Designing a nanobody against a recombinase family protein from Actinomycetes

Target sequence: MARTAILYARSNRRENVDRQVRELEEWCDRAGVVPVSTVAEVAIGVRASRRCKQVLMDAAAGLADLVLIRDVSRLSEDPAQLEQIIGEHRSRLAISREDRHH

Starting nanobody, numbered sequentially along its chain: QVQLQESGGGLVQAGGSLRLSCAASAAISSSYSMGWYRQAPGKERAAAAAAFGGGKGLAADSVKGRFTISRDNAKNTVYLQMNSLKPEDTAVYYCAALDLSNPDGDYWGQGTQVTVSS

The two are predicted to dock like this:
Amino acid sequence: MARTAILYARSNRRENVDRQVRELEEWCDRAGVVPVSTVAEVAIGVRASRRCKQVLMDAAAGLADLVLIRDVSRLSEDPAQLEQIIGEHRSRLAISREDRHH
Amino acid sequence: QVQLQESGGGLVQAGGSLRLSCAASAAISSSYSMGWYRQAPGKERAAAAAAFGGGKGLAADSVKGRFTISRDNAKNTVYLQMNSLKPEDTAVYYCAALDLSNPDGDYWGQGTQVTVSS
Repeated sequence: MARTAILYARSNRRENVDRQVRELEEWCDRAGVVPVSTVAEVAIGVRASRRCKQVLMDAAAGLADLVLIRDVSRLSEDPAQLEQIIGEHRSRLAISREDRHH
Repeated sequence: QVQLQESGGGLVQAGGSLRLSCAASAAISSSYSMGWYRQAPGKERAAAAAAFGGGKGLAADSVKGRFTISRDNAKNTVYLQMNSLKPEDTAVYYCAALDLSNPDGDYWGQGTQVTVSS
């Protein structure tokens, strides 16, 4: 069965958010993953937003198999918070740019 | 501003069914995800079911196959059909309209109590 994902995009500029969304959609096409929701936000700040936390909780409840992000810094630029998020959600995180770092 | 009003909660025996309704005060755009969230005593609020962006209804793992979310756009109403209820489903159920791409896009109802007796 095809896996499902919530796509999460975040940047301080709309153009960058739109670019992330297109990249994530292309990743889904290549991977055979079905996007069920796209959460795109323009946000300033270091820590995970309310929207980011909601996306992670929805996936943890099973509304989707994955949360797809461009890279982990989209979740948080606070190192301690990022470690906590990754520790809690590792099995459901997918990272599009991880494929590009080879 | 959108106001959400839940109804249909109550006391039901295990194995029974309930249908929750959530009436919105105005038409809800397709950019909103509609969902049902629940909070059991001593637990954090968690998703039970959602229809993202007007799309296919999805259910949380704990209620898959038993709960179904649906919309009636003519009535600005979202439903949660709950079948094969278990005592573990006892919670306050909240309707939510979430536009996670919009800073001001979250609306929540006041909640309706569902109690499932064994």

Nothing here is measured by experiment; all structures and effects on binding are computational predictions.

1. Changes: S to A at position 33 and N to S at position 102. Predicted effect on the binder's hold on the target: far looser. In the starting design, binder S33 in CDR1 has no lasting contact, while N102 in CDR3 hydrogen-bonds through its backbone to target R51. The variant cannot be placed reliably on the target. Serine has the same backbone groups as asparagine, so the cause is not obvious, and the starting design stays.

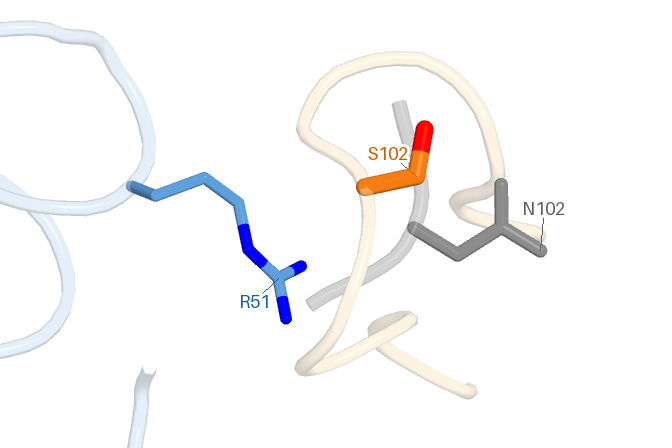
N to S at position 102 beside target R51, with the old side chain gray, the new one orange and target residues blue. Here and below, any dashes link polar atoms that lie close in one sampled model; the description keeps to bonds found in a majority of the models.

2. The variant with L to S at position 58, modelled in complex with the target, is seemingly a much weaker binder. Binder L58, in CDR2, rests against V36 in a target loop, and with serine no dependable binding arrangement emerges. Losing that nonpolar contact may be more than this particular design can absorb. The leucine is kept.

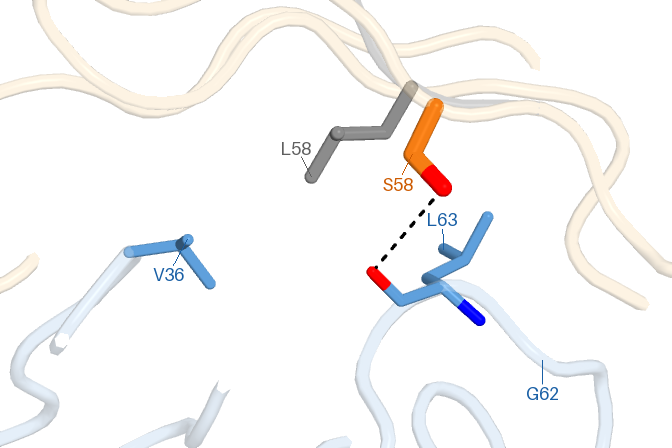
L to S at position 58, with target V36, G62 and L63.

3. For the variant with S to Y at position 101, predicted affinity relative to the best design so far falls. Binder S101 only grazes target A40 and R51. The tyrosine lies against A40, and neighbouring binder L100 gains a backbone-to-backbone hydrogen bond with that same strand residue. These look like gains, so the contacts do not explain the decline. The starting design remains the best so far.

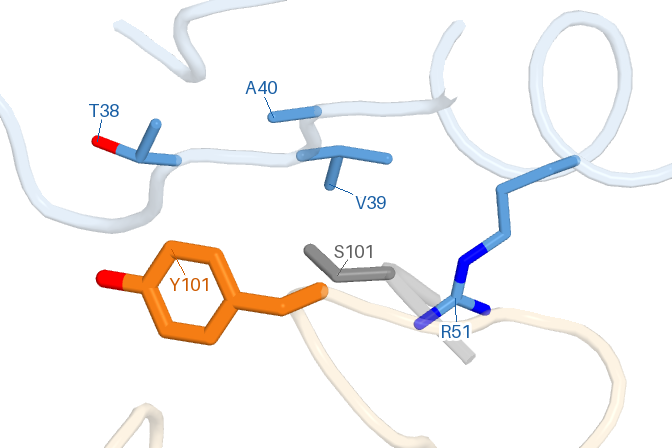
S to Y at position 101, with target T38, V39, A40 and R51.

4. Changes: S to N at position 101 and P to Y at position 103. Predicted effect on the hold: tighter. N101 only brushes target R14, A40 and E41, and Y103 has no steady partner, where proline grazed R50 and R51. The action is in the neighbours. Binder L100 pairs its backbone with target A40, and N102 meets and hydrogen-bonds to E41, although binder D106 loses its salt bridge to R50. The pair probably seats CDR3 better along the target strand, and both changes are carried forward.

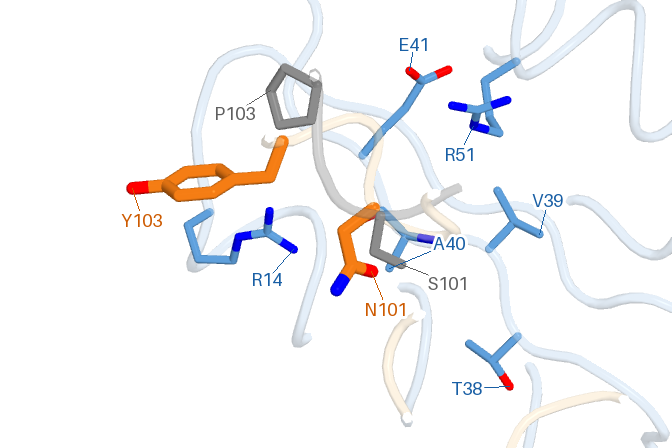
S to N at position 101 and P to Y at position 103, with target R14, A40, E41 and R51.

5. The variant with N to S at position 101 is seemingly a weaker binder in the model. Serine retains only a light touch on target A40, and binder N102 loses its hydrogen bond to E41. Because Y103 is unchanged, this step isolates a benefit of asparagine over serine, perhaps in positioning the next residue. N101 stays.

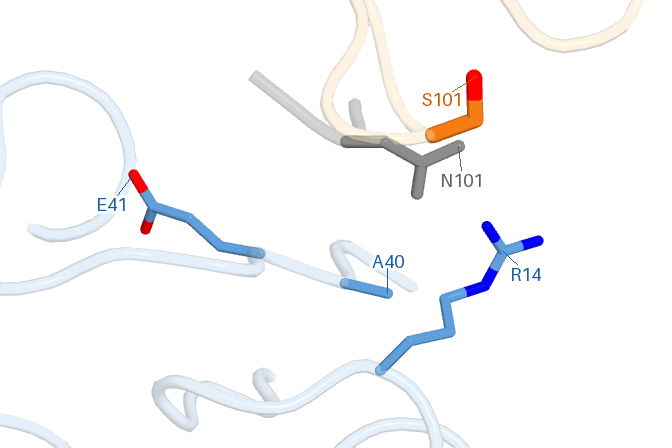
N to S at position 101, with target R14, A40 and E41.

6. With N to R at both positions 101 and 102, predicted affinity falls. Binder R101 leans on target T38, and D106 recovers its salt bridge with R50. R102, however, holds no steady contact, giving up the asparagine's hydrogen bond to target E41 and its packing against E41 and R51. Arginine might seem a natural partner for E41, but target R14 and R51 may repel the added positive charge. Neither change is kept.

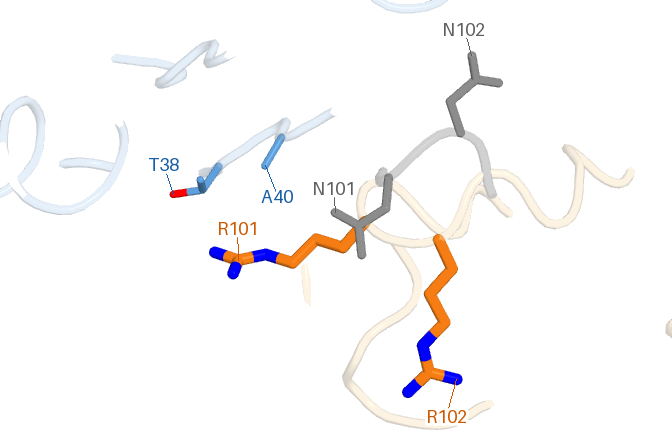
N to R at positions 101 and 102, with target T38 and A40 and the old binder overlaid on the new pose.

7. Changes: A to G at position 59, D to S at position 99 and N to S at position 101. Predicted effect on the hold: far looser. Binder A59 in CDR2 skims target G62 and L63, D99 in CDR3 makes a backbone hydrogen bond to R51, and N101 lightly meets the strand. The variant finds no convincing position. Serine at 101 is already unfavourable in step 5, and the other changes may add to that by loosening their loops. All are dropped.

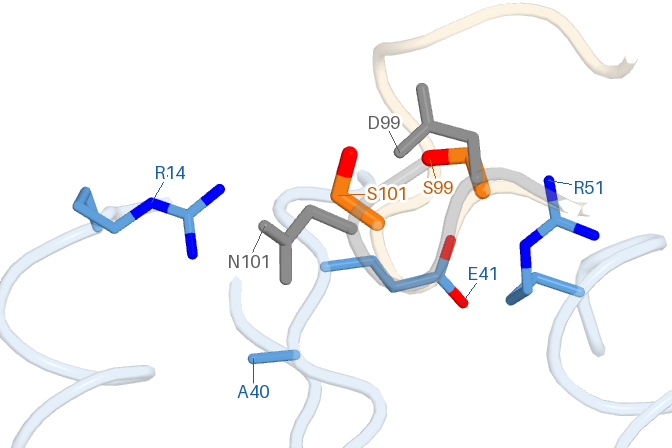
N to S at position 101 and D to S at position 99, overlaid on the earlier design's pose, with target R14, A40, E41 and R51.

8. The variant with N to Y at position 101, modelled on the target, is seemingly a stronger binder. Y101 packs against target A40, and its backbone hydrogen-bonds to R14. Binder L100 settles onto V39, D106 regains R50, and N102 trades its hydrogen bond to E41 for one to the backbone of V42. This variant differs from that of step 3 only in having tyrosine instead of proline at 103, so the value of Y101 appears to depend on that neighbour. It becomes the best design so far.

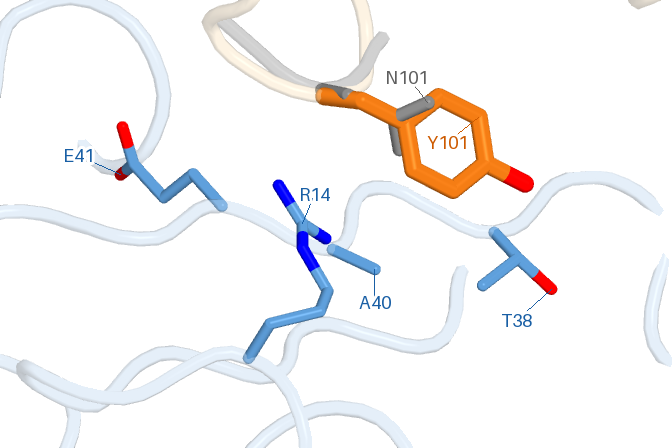
N to Y at position 101, with target R14, T38, A40 and E41.

9. With L to I at position 100, Y to T at position 101 and G to S at position 105, predicted affinity falls sharply. Binder I100 only grazes target T38 and A40, lacking leucine's packing on V39 and its backbone pairing. T101 has no lasting contact, and S105, like glycine, just skims R51. Binder N102 lets go of R51 and framework K64 of G62, though framework Y37 gains target Q54. Isoleucine and threonine both branch close to the backbone, which may hinder the fit here. The step 8 design stays.

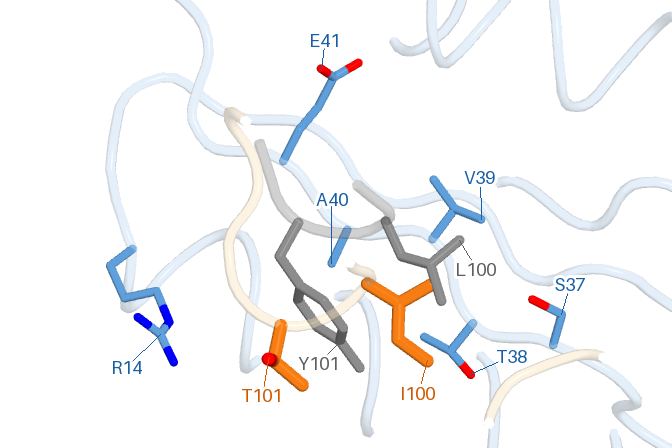
L to I at position 100 and Y to T at position 101, with target R14, T38, V39 and A40.

10. Changes: F to D at position 52, L to T at position 58 and N to Q at position 102. Predicted effect on the hold: far looser. Binder F52 and L58 in CDR2 cover target S37 and V36, while N102 lies against E41 and R51 and hydrogen-bonds to R51 and the V42 backbone. No reliable complex is found. Replacing a ring with a charge and lengthening a well-fitted amide could each be costly, but their shares cannot be separated. None is kept.

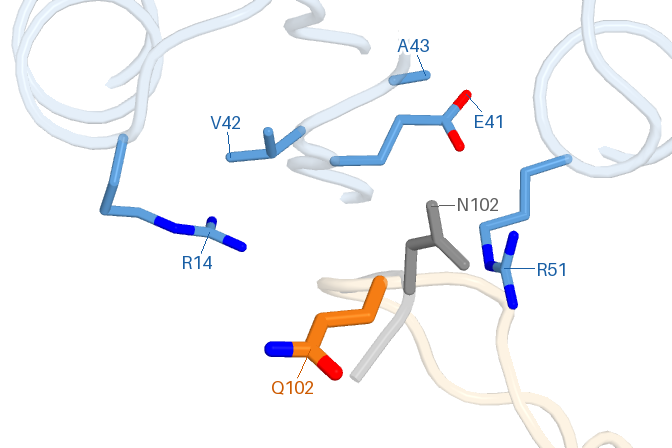
N to Q at position 102, overlaid on the earlier design's pose, with target R14, E41, V42 and R51.

11. The variant with L to S at position 58 seemingly binds about as well as the best design so far in the model. Serine gives up target V36 but sits against L63 and hydrogen-bonds to its backbone, and binder F52 also reaches L63. The trade looks even, so leucine stays. Compare step 2, where the same change is very costly: the improved CDR3 may now hold the binder in place while CDR2 adjusts.

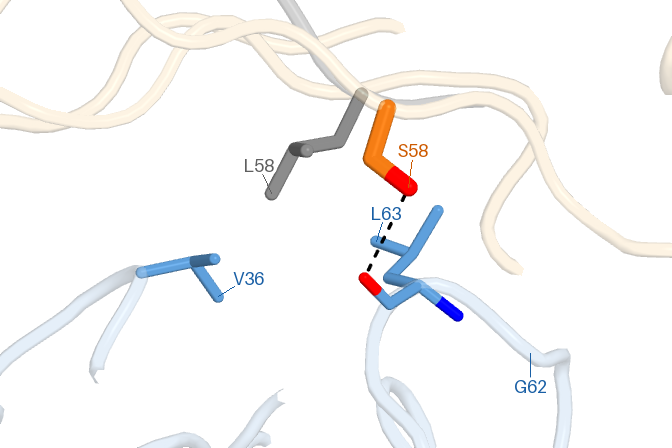
L to S at position 58, with target V36, G62 and L63.

12. With S to N at position 33, L to S at position 100 and Y to P at position 103, predicted affinity falls steeply. Binder N33 merely brushes target S37. S100 keeps the backbone bond to A40 but loses V39, and P103 only grazes E41 and R51, where tyrosine lay against R14. Binder N102 slips off E41 and V42, and K64 off G62, although F52 gains L63. Backbone pairing seems insufficient without the side-chain packing around it. The step 8 design stays.

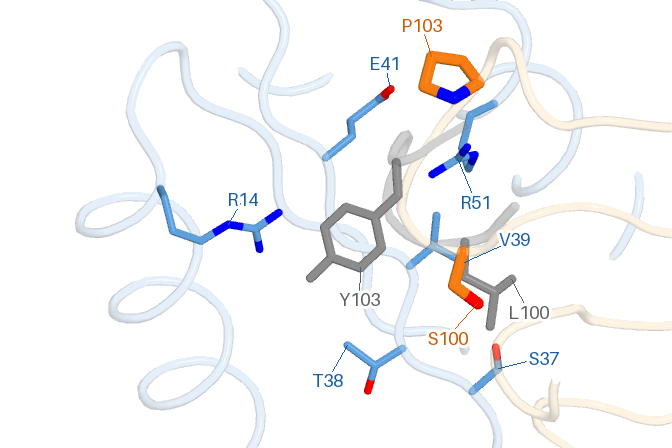
L to S at position 100 and Y to P at position 103, with target R14, V39, E41 and R51.

13. Changes: N to D at position 102, G to S at position 105 and D to N at position 106. Predicted effect on the hold: far looser. The variant has no trustworthy placement. In effect, a negative charge moves from binder position 106, where it pairs with target R50, to position 102, beside the negative E41. That is a plausible cause, though the serine at 105, near target R51, may contribute. All are dropped.

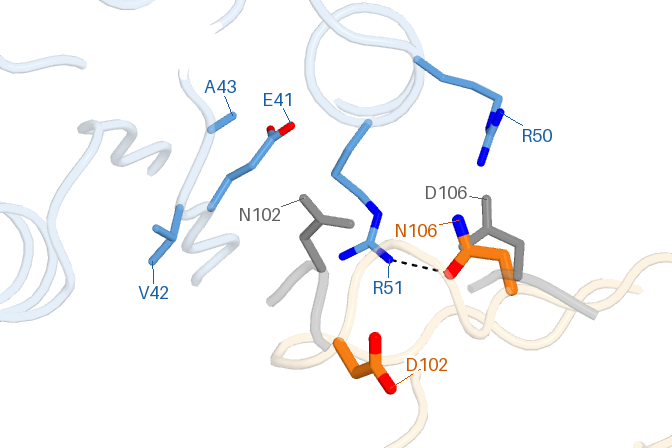
N to D at position 102 and D to N at position 106, with target E41, V42, R50 and R51.

14. The variant with L to I at position 100 and Y to D at position 101 is seemingly a much weaker binder in the model. As in step 9, binder I100 only skims the target strand and lacks the backbone bond to A40. D101 finds no steady partner, losing tyrosine's contacts with R14 and A40. Binder N102 leaves E41 and V42, and K64 leaves G62, while F52 gains L63. Shape may matter as much as hydrophobicity at 100, but isoleucine is not tested alone. Neither change is kept.

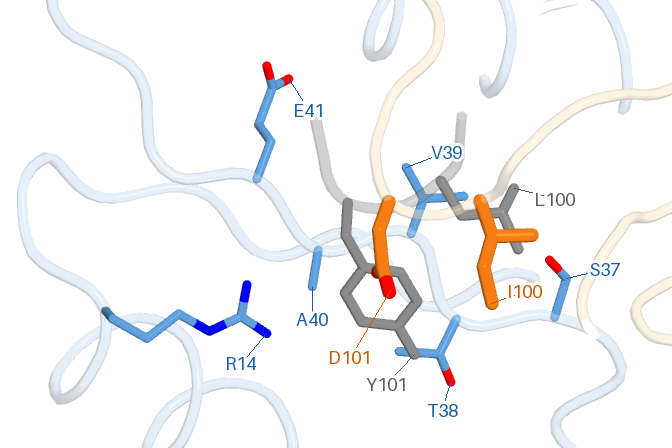
L to I at position 100 and Y to D at position 101, with target R14, V39, A40 and E41.

15. With S to Q at position 33, K to I at position 56 and L to S at position 58, predicted affinity rises. Binder Q33 hydrogen-bonds to target S37, which serine did not engage. Position 56 in CDR2 has no steady contact before or after. S58 and F52 meet target L63 as in step 11, while N102 loses its packing on R51. Since S58 alone is neutral, the gain probably involves Q33 or I56, with the longer reach of glutamine the more visible explanation. All three are carried forward.

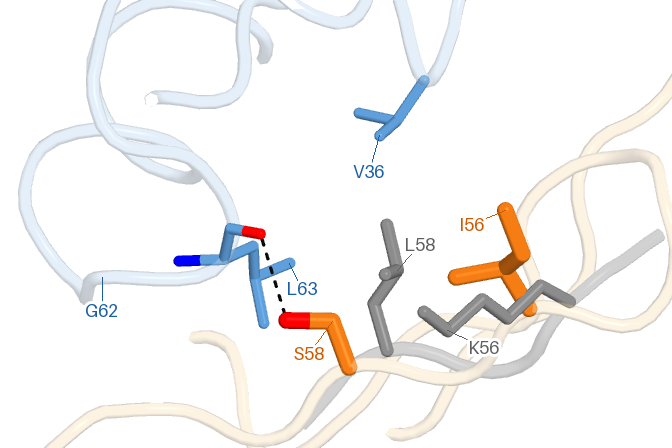
L to S at position 58 and K to I at position 56, with target V36, G62 and L63.

16. Changes: L to D at position 98 and L to F at position 100. Predicted effect on the hold: far looser. Binder L98 in CDR3 lightly touches Q54 and D58 on a target helix, and L100 fits against V39 and A40. The variant cannot be positioned with any certainty. Aspartate may be repelled by target D58, and phenylalanine may be too bulky for the leucine's place. Both leucines stay.

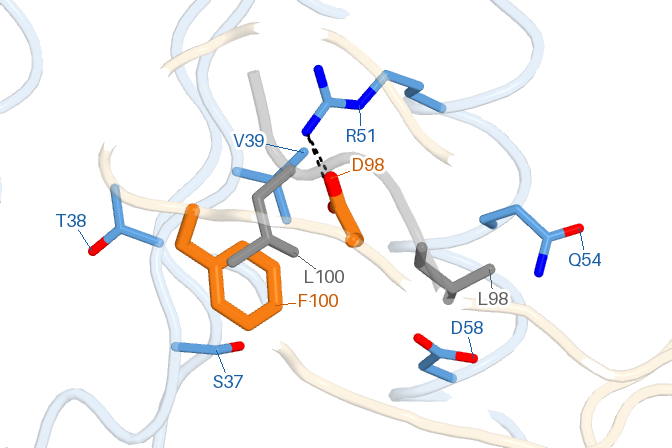
L to F at position 100 and L to D at position 98, with target V39, R51, Q54 and D58.

17. The variant with Q to V at position 33 and D to F at position 106 is seemingly a much weaker binder, with no settled arrangement in the model. Valine's side chain cannot make the hydrogen bond to target S37, and phenylalanine cannot replace the salt bridges that binder D106 now forms with R50 and R51. Either loss could matter, and the step 15 design stays.

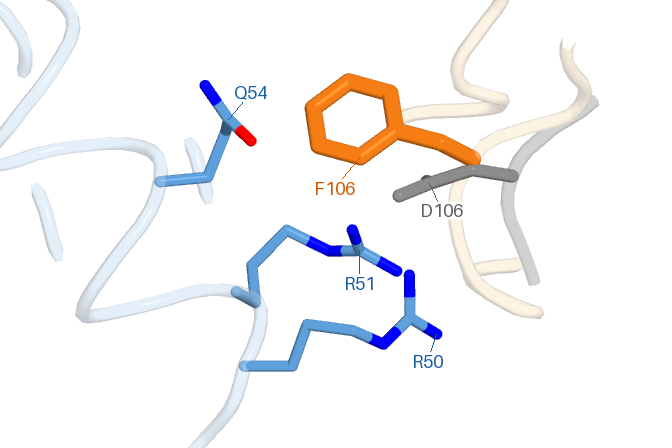
D to F at position 106, overlaid on the earlier design's pose, with target R50, R51 and Q54.

18. With N to D at position 102 and Y to P at position 103, predicted affinity falls sharply. Binder N102 lies against target E41 and hydrogen-bonds to R51, whereas D102 only grazes R51. P103 takes over the packing on E41 and makes a backbone hydrogen bond to R50, where tyrosine only brushed R14. Repulsion from E41 may displace the aspartate, and proline may reshape the loop. Neither change is kept.

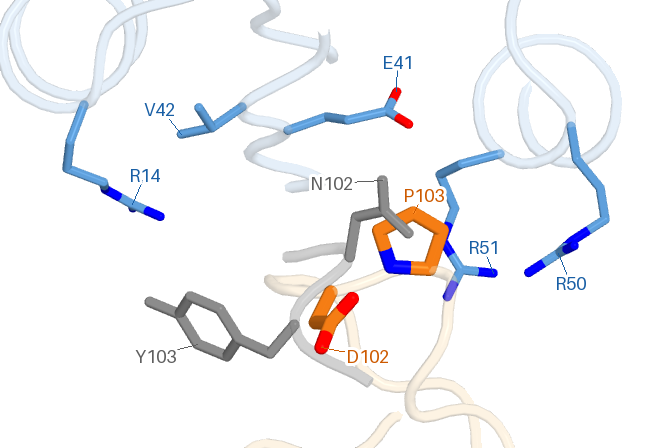
N to D at position 102 and Y to P at position 103, with target R14, E41, R50 and R51.

19. Changes: F to K at position 52, N to Y at position 102 and D to Q at position 106. Predicted effect on the hold: far looser. No credible complex emerges. The changes remove the binder's ring from target V36, S37 and L63, its small amide from between E41 and R51, and its negative charge from R50 and R51. With so much disturbed, no single cause can be assigned, and all are dropped.

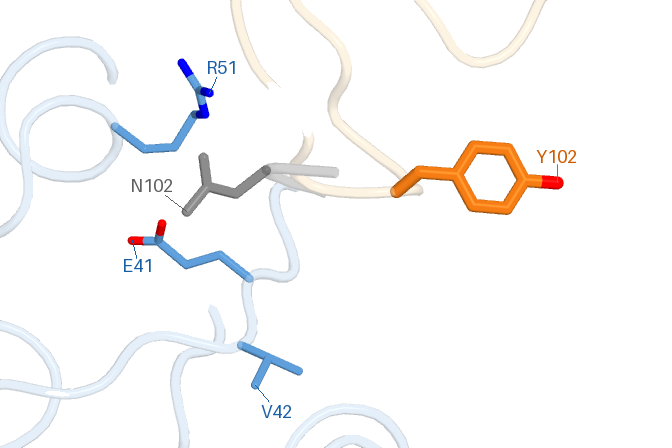
N to Y at position 102, overlaid on the earlier design's pose, with target E41, V42 and R51.

The overall best is the design from step 15, carrying Q33, I56, S58, Y101 and Y103. It is predicted to bind far better than the start, and its interface is modelled with confidence.

Final sequence: QVQLQESGGGLVQAGGSLRLSCAASAAISSSYQMGWYRQAPGKERAAAAAAFGGGIGSAADSVKGRFTISRDNAKNTVYLQMNSLKPEDTAVYYCAALDLYNYDGDYWGQGTQVTVSS

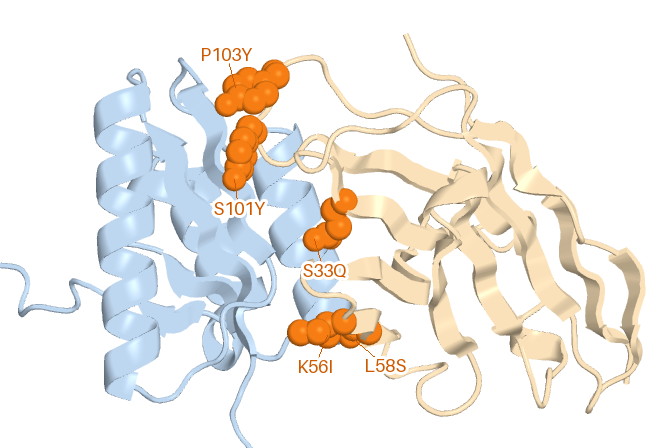
The whole final complex, with the target pale blue, the binder pale orange and side chains that differ from the start as orange spheres.

The predictions favor a CDR3 that lies along the target strand from V39 to E41. Binder position 100 suits leucine, covering V39 and pairing its backbone with A40. Position 101 suits tyrosine against A40 when 103 is also tyrosine, but not when it is proline. Position 102 suits a small neutral amide between target E41 and R51. An acidic residue at 106 meets target R50 and R51, and the backbone of binder D99 also holds R51.

Beside CDR3, the predictions favor an aromatic ring at binder position 52 over target V36, S37 and L63, and a long polar side chain at 33 to reach S37. Serine at 58 can bond to the L63 backbone, but is tolerated only alongside the improved CDR3. The framework contributes too, though no step varies it: binder Y37 hydrogen-bonds to target D58, A47 rests on L63, and A60 and D61 meet target A61.

The predictions argue against charged or bulky residues at binder position 102, replacing L100 or F52, removing the charge at 106, and restoring proline at 103. These warnings come largely from combined changes, so they mark risky choices without fixing the cost of each.